# A minibinder against a C-type lysozyme inhibitor domain

The target is a C-type lysozyme inhibitor domain-containing protein from Paracoccaceae, possibly one domain of a longer chain. Its site spans several strands and adjoining loops, mixing charged and hydrophobic side chains.

Target sequence: MKPFALALALLAAPAAAETFPEAQTHTFICDGGAVLRIAFISRGPDGYAVVERDGVLIPMRQLPAASGVFYVDFDEQAGWRWRGRGDEGFLARLAPDTSAEEVVVLDGCVSTRR

Starting minibinder, 75 residues: QRNFSVEVPLNDVILELKFFFGIEVSKEELAEAYVEVVERYGSEEQKRKAEEYLSRGVIPVDLEDLAEVIRERRR

This is the structural model for those sequences.
Amino acid sequence: MKPFALALALLAAPAAAETFPEAQTHTFICDGGAVLRIAFISRGPDGYAVVERDGVLIPMRQLPAASGVFYVDFDEQAGWRWRGRGDEGFLARLAPDTSAEEVVVLDGCVSTRR
Amino acid sequence: QRNFSVEVPLNDVILELKFFFGIEVSKEELAEAYVEVVERYGSEEQKRKAEEYLSRGVIPVDLEDLAEVIRERRR
């Protein structure tokens, strides 16, 4: 018997361990040939992303998703959204006026991360 | 691991089913599929809560389970 049951108890410790922020970058090629570059940044349960599109940086914060990841623009009026699952994703935007409708702008985005 | 705890708006699930799975659904069909997923895989507590979740316009369910059920129902 290996004495590793203690390690599992330590993982259940109530104090949130001090977490070092982590970052990864991905390049996505979307249908039609468009390119997105996304930096994903996390610290424990908190997730952020910066989406670069045509030289514009869009900072985003993570929200819960049924599967994969969901990031929303910090600028609610701009209304950009990234939804990813595995190596796939799509970029959408809330309609610019008062509509809550989410309109897909780039579809079929596939990661080329190495 | 199935997670019946992360609540996601129905409209978000509809969008993800369309763009990740190629499945276009109405809210009515989605609600029916969600109930069936919960009947198949949910605990008794999750079965009891299913209508309350739907009344709030959210469902805590995996997309893969939904896609499986919707495809089966359409056959």
């Amino acid at each position: 018997m290996k004495p590793f049951a203690l390690a599992l108890a330590l993982l259940a410790a109530p104090a949130a361990a001090e977490t070092f922020p982590e970052a990864q970058t991905h390049t996505f090629i979307c249908d039609g040939g468009a390119v997105l570059r996304i930096a994903f940044i996390s610290r424990g349960p908190d997730g952020y992303a910066v989406v670069e599109r045509d030289g514009v940086l869009i900072p985003m914060r993570q929200l819960p998703a049924a599967s994969g990841v969901f990031y929303v623009d910090f600028d609610e009026q701009a209304g950009w959204r990234w939804r990813g699952r595995g190596d796939e994703g799509f970029l959408a935007r809330l309609a610019p006026d008062t509509s809550a409708e989410e309109v897909v702008v780039l579809d079929g985005c596939v990661s080329t991360r190495r | 691991q199935r997670n019946f705890s992360v609540e996601v708006p129905l409209n978000d699930v509809i969008l993800e089913l369309k763009f990740f799975f190629g499945i276009e659904v109405s809210k009515e069909e989605l609600a029916e599929a969600y109930v069936e997923v919960v009947e198949r895989y949910g605990s008794e507590e999750q079965k009891r809560k299913a209508e309350e979740y739907l009344s709030r316009g959210v469902i805590p369910v995996d997309l893969e389970d939904l896609a499986e059920v919707i495809r089966e129902r359409r056959r």

The target's strands present Arg83, Arg85, Phe90, Glu102 and Val104, while loops supply Pro64 to Ser67 and Asp107. The binder meets them mainly through its first helix. Each design is compared with the parent sequence, the best so far. All structures and binding effects here are computed, and confirming them would take experiments.

## The first helix and the Arg83 strand

The first design puts glutamine in place of binder Glu16, which forms a salt bridge with target Arg83, and alanine in place of Asp62, a binder loop residue without lasting target contact. Together they are predicted to weaken binding greatly. No reliable arrangement of the complex emerges, and neither substitution can be blamed alone.

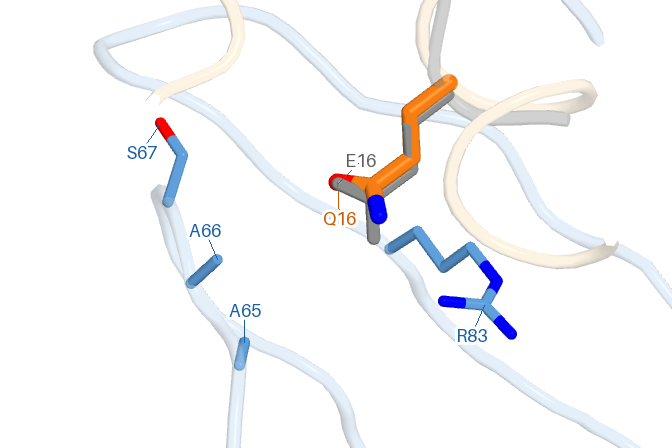
Glutamine in place of binder Glu16 near target Ala65 to Ser67 and Arg83, with the old side chain gray, the new orange and the target blue. Dashes in these pictures mark polar contacts in a single prediction; a bond that most other predictions lack is treated as absent in the text.

Valine goes in place of binder Phe20, whose ring lies against target Arg83 to Arg85 and Glu88 to Phe90. Predicted binding weakens sharply. The binder cannot be placed with confidence, perhaps because valine is too short to cover this patch.

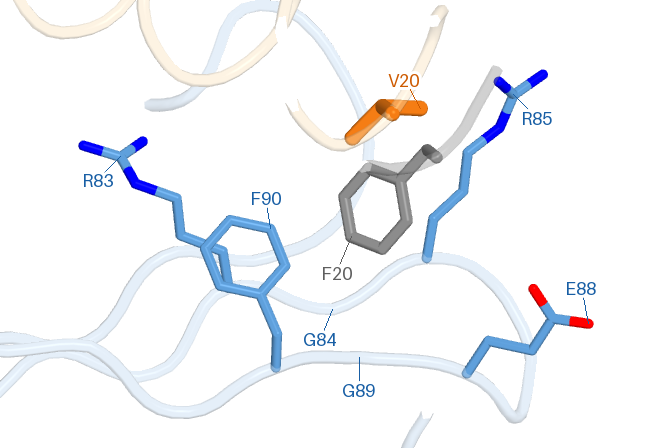
Valine in place of binder Phe20, with target Arg83 to Arg85 and Glu88 to Phe90.

Binder Asp12 rests against target Arg83 in a salt bridge, close to the like charge of target Glu102. Asparagine in its place is predicted to weaken binding greatly. The amide still touches and hydrogen-bonds to Arg83, but binder Leu15 loses contact with target Arg83 and Phe90. The charge pair seems to outweigh any repulsion from Glu102.

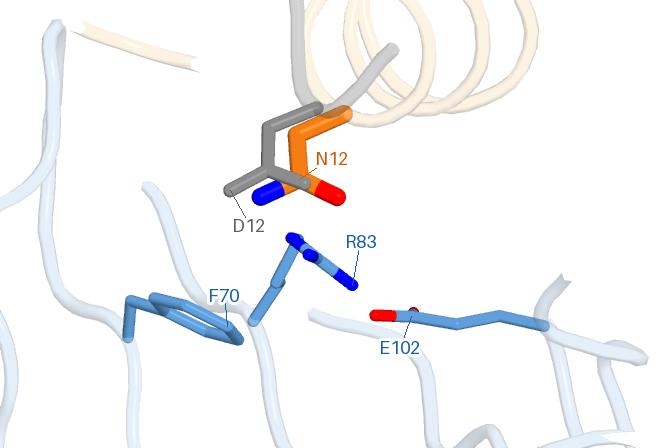
Asparagine in place of binder Asp12, with target Phe70, Arg83 and Glu102.

Glutamine in place of binder Phe20 sets an amide where the ring meets target Gly84, Phe90 and their neighbours. Binding is expected to weaken severely. The binder's position becomes uncertain; a flexible polar group probably cannot replace a broad aromatic face.

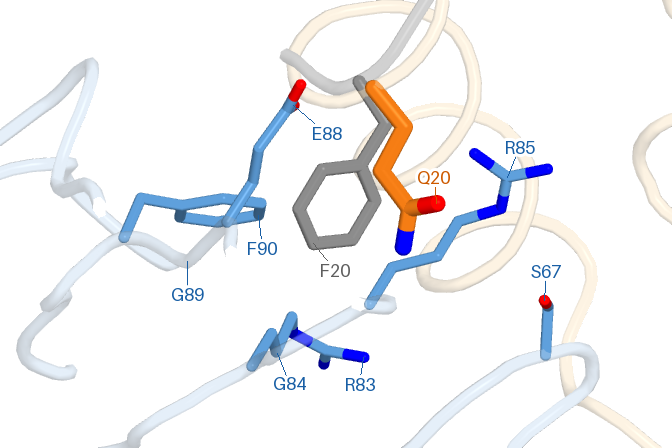
Glutamine in place of binder Phe20, overlaid on the parent's pose, with target Arg83 to Arg85 and Glu88 to Phe90.

Tyrosine in place of binder Glu16, a salt-bridge partner of target Arg83, is predicted to weaken binding greatly. The tyrosine touches target Ala66 and hydrogen-bonds to Arg83, but binder Leu15 and Phe20 lose that arginine, and binder Val8 loses target Ala65. The bulky ring may displace its neighbours.

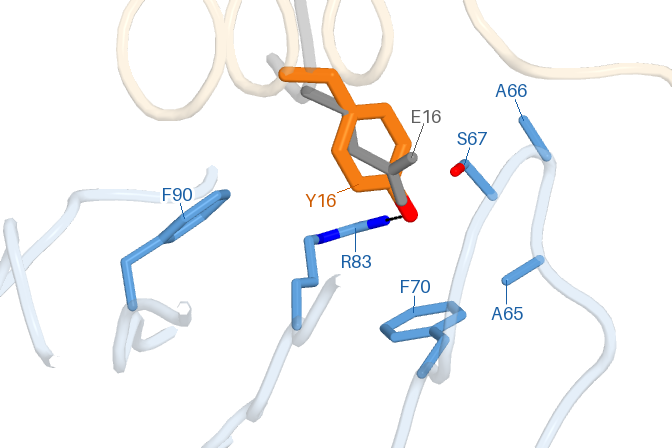
Tyrosine in place of binder Glu16, with target Ala65 to Ser67, Phe70, Arg83 and Phe90.

## The Phe90 and Val104 patch

Binder Phe19, also on the first helix, lies against target Phe90, Val104 and Asp107. With asparagine in its place, predicted binding weakens. Only the Phe90 contact remains, suggesting that a short polar side chain cannot span this largely hydrophobic surface.

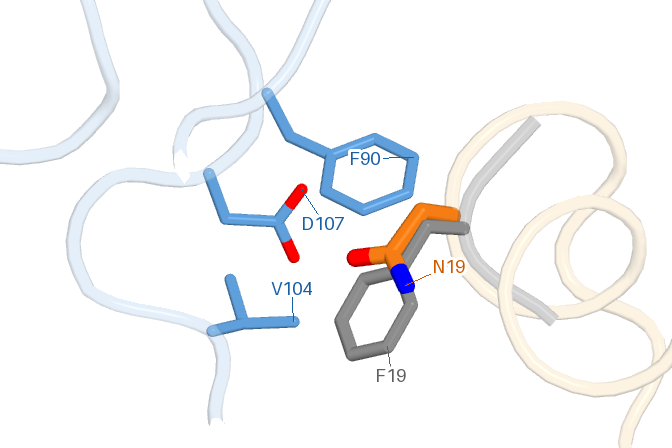
Asparagine in place of binder Phe19, with target Phe90, Val104 and Asp107.

Methionine in place of binder Phe19, on the same patch, is predicted to strengthen binding and enters the parent sequence. It touches the same target residues, so the contacts do not explain the gain. Its flexible nonpolar chain may fit more closely.

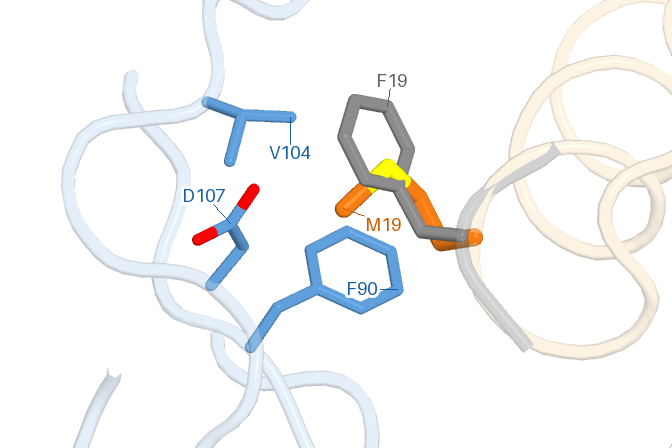
Methionine in place of binder Phe19, with target Phe90, Val104 and Asp107.

## Around the target's arginines

Glutamate in place of binder Asp12 and asparagine in place of binder Glu16 alter residues that touch and form salt bridges with target Arg83. The pair is predicted to weaken binding greatly. Glu12 keeps its bridge, but Asn16 only grazes target Arg83 and Phe90. Binder Val8 also loses target Ala65, and binder Leu15 loses Arg83. Side-chain length may matter, though the two effects cannot be separated.

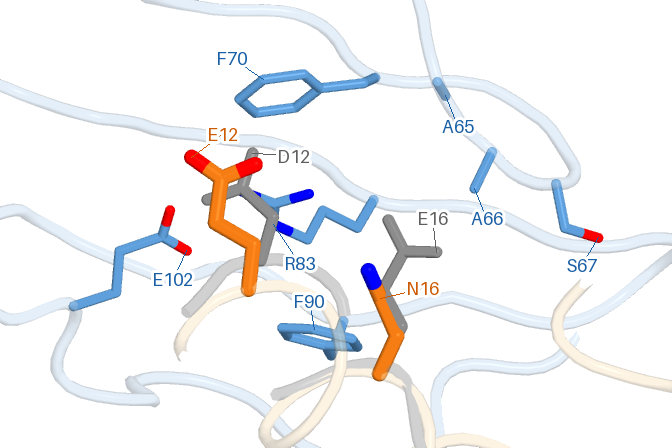
Glutamate in place of binder Asp12 and asparagine in place of Glu16, near target Ala65 to Ser67, Arg83, Phe90 and Glu102.

Glycine in place of binder Asp12 removes a side chain paired with target Arg83. Binding is predicted to weaken. Glycine hardly reaches the arginine, and binder Leu15 loses it too, again suggesting that aspartate helps seat this part of the helix.

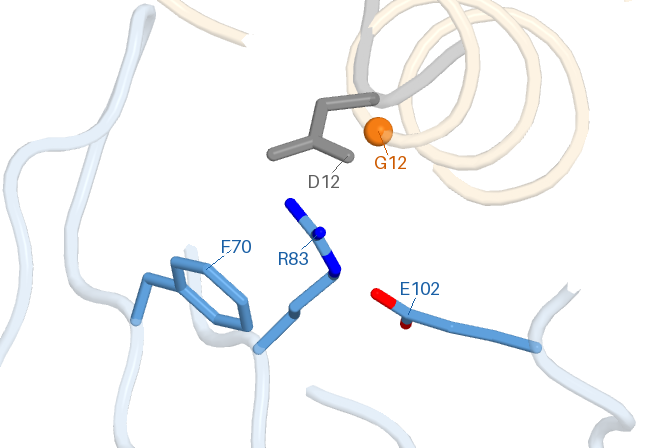
Glycine in place of binder Asp12, with target Phe70, Arg83 and Glu102.

The next design has glutamate in place of binder Phe21, which leans on target Arg85 from the first helix, and aspartate in place of binder Glu64, which forms a salt bridge to it from the fourth. This is predicted to strengthen binding, and both substitutions are carried forward. Each acid pairs with Arg85. Binder Glu16 gains contact with target Ala65 and Ala66, including a hydrogen bond to the latter's backbone, while binder Val8 loses Ala66 and binder Phe20 loses target Gly89. Better charge complementarity is plausible, but neither substitution is tested alone.

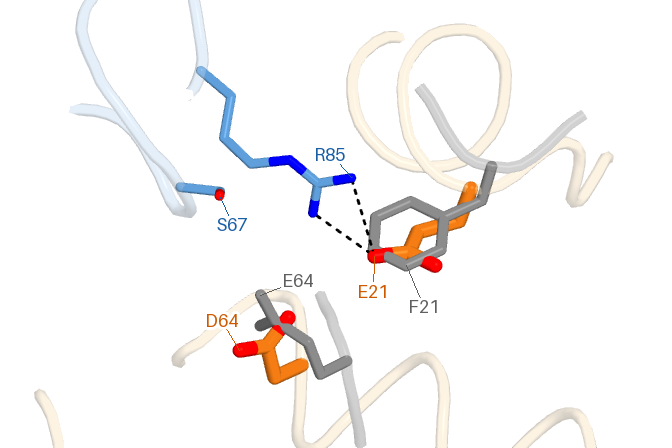
Glutamate in place of binder Phe21 and aspartate in place of Glu64, with target Ser67 and Arg85.

## The Ala66 loop and neighbouring strands

On the fourth helix, binder Leu63 touches target Ala66 and Ser67 and shares a backbone hydrogen bond with Ala66. Methionine in its place is predicted to weaken binding greatly. It touches both residues but lacks the hydrogen bond; binder Glu16 loses target Ala65, while binder Phe20 regains target Gly89. Leucine's branched shape may help align the backbones.

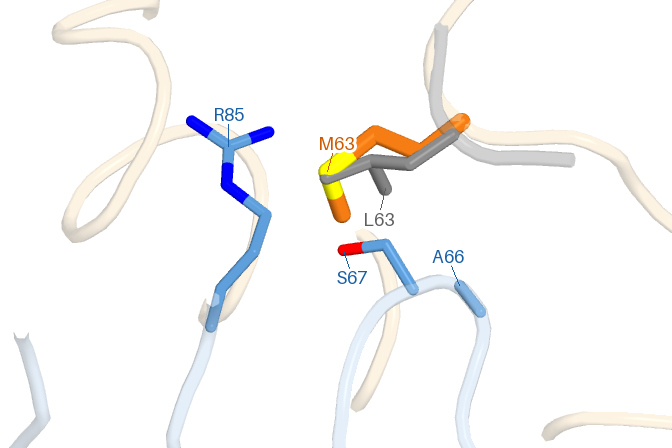
Methionine in place of binder Leu63, with target Ala66, Ser67 and Arg85.

Methionine goes in place of binder Phe20, which now covers target Arg83 to Arg85, Glu88 and Phe90 and hydrogen-bonds through its backbone to Arg85. Modelled binding weakens sharply. Only the interactions with Arg85 survive, so hydrophobicity without the flat ring appears insufficient.

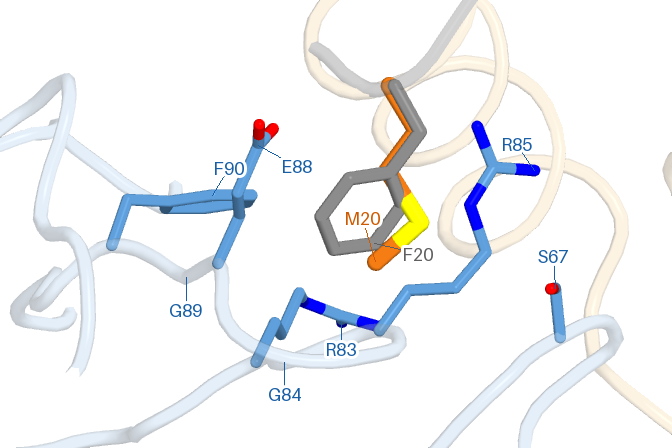
Methionine in place of binder Phe20, with target Arg83 to Arg85 and Glu88 to Phe90.

Glutamine in place of binder Met19, which touches target Phe90, Val104 and Asp107, is predicted to weaken binding greatly. It keeps Phe90 and hydrogen-bonds to Asp107 but loses Val104. Binder Glu16 also loses target Ala65, while binder Val8 regains target Ala66. Since glutamine and methionine are similar in length, polarity is the likely problem.

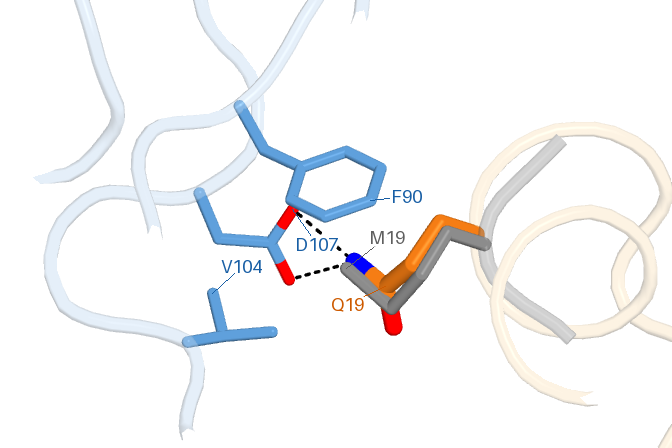
Glutamine in place of binder Met19, with target Phe90, Val104 and Asp107.

Tyrosine again takes the place of binder Glu16, which now touches target Ala65 and Ala66, hydrogen-bonds to the backbone of Ala66 and Ser67, and pairs with Arg83. Binding is expected to weaken severely. Tyrosine touches and hydrogen-bonds to Ser67 alone. Binder Val8 loses Ala65, Leu63 its backbone bond and Asp64 its salt bridge, suggesting that the ring unsettles the wider interface.

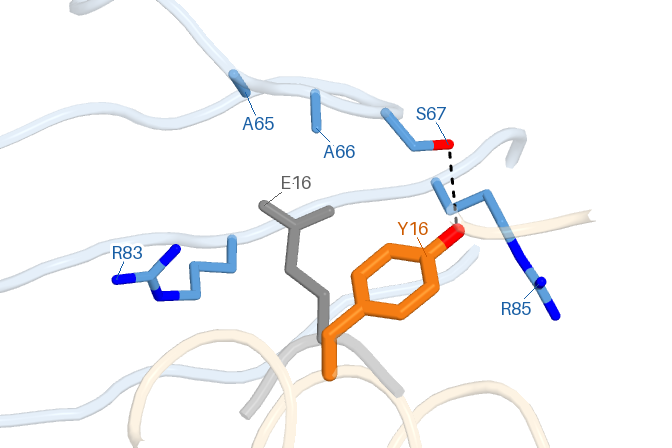
Tyrosine in place of binder Glu16, with target Ala65 to Ser67, Arg83 and Arg85.

## The first helix across the strands

Binder Leu15 rests on target Arg83, Phe90 and Glu102. Isoleucine in its place is predicted to strengthen binding and joins the parent sequence. It keeps only Arg83 and Glu102, while binder Glu16 loses its salt bridge and binder Phe20 loses target Glu88. These losses leave the gain unexplained, but imply that the Glu16 bridge is dispensable here.

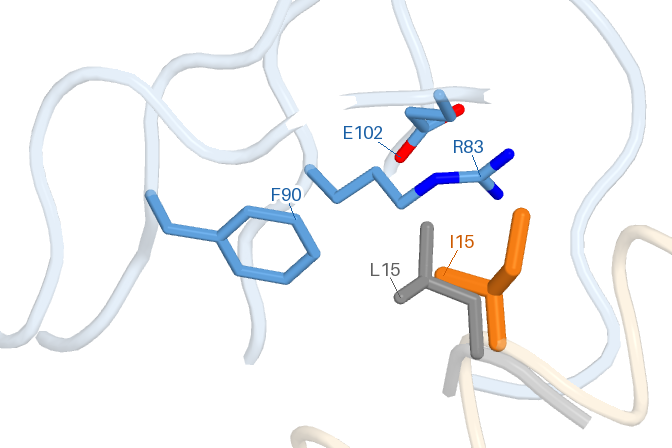
Isoleucine in place of binder Leu15, with target Arg83, Phe90 and Glu102.

In this parent, valine in place of binder Phe20 replaces a ring lying on target Arg83 to Arg85 and Phe90. Predicted binding weakens greatly. Valine merely brushes Arg85, and both the salt bridge of binder Asp12 and the contact of binder Ile15 with Arg83 disappear. The ring probably anchors the surrounding helix.

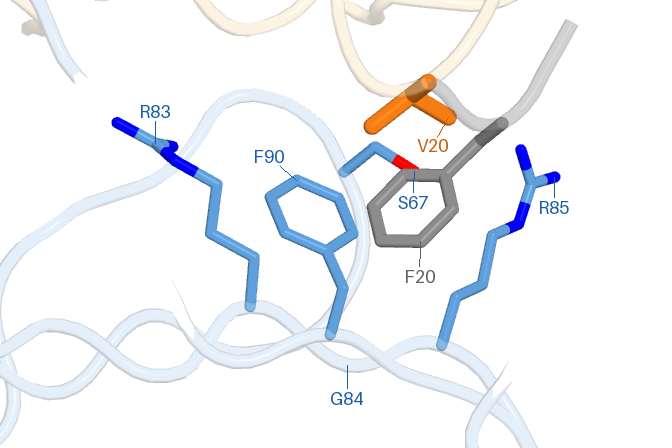
Valine in place of binder Phe20, with target Ser67, Arg83 to Arg85 and Phe90.

## The whole interface

The best design carries Ile15, Met19, Glu21 and Asp64. Together these substitutions are predicted to strengthen binding greatly over the start, and the interface is modelled with confidence.

Final sequence: QRNFSVEVPLNDVIIELKMFEGIEVSKEELAEAYVEVVERYGSEEQKRKAEEYLSRGVIPVDLDDLAEVIRERRR

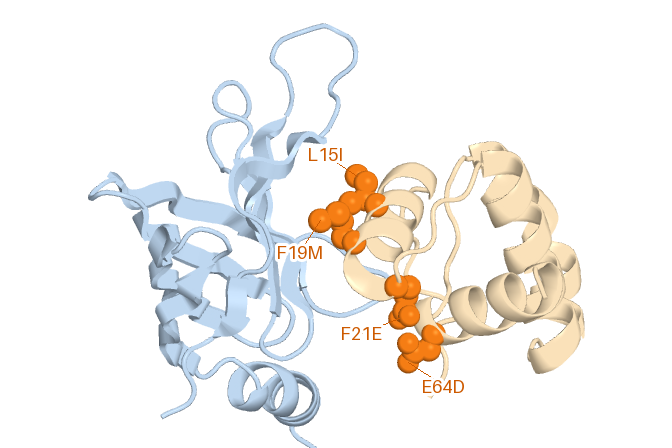
The final complex, with the target pale blue, the binder pale orange and the substituted side chains as orange spheres.

On the target's strands, the predictions favor phenylalanine at binder position 20 over Gly84 and Phe90, flexible nonpolar methionine at 19 against Phe90 and Val104, and isoleucine at 15 beside Arg83. They favor acids facing the target's arginines: aspartate at 12 for Arg83, and the combination of glutamate at 21 and aspartate at 64 for Arg85. At the target's Pro64 to Ser67 loop, binder Glu16 and Leu63 hydrogen-bond to the backbone, while Val6 and Val8 add nonpolar contact.

The predictions disfavor replacing the binder's ring at 20 with valine, methionine or glutamine, placing amides at 19, or removing the charge at 12. They also count against tyrosine at 16 and methionine at 63, while amides at 16 fare poorly in the paired designs that test them. On this surface, a new hydrogen bond does not appear to repay the loss of neighbouring packing.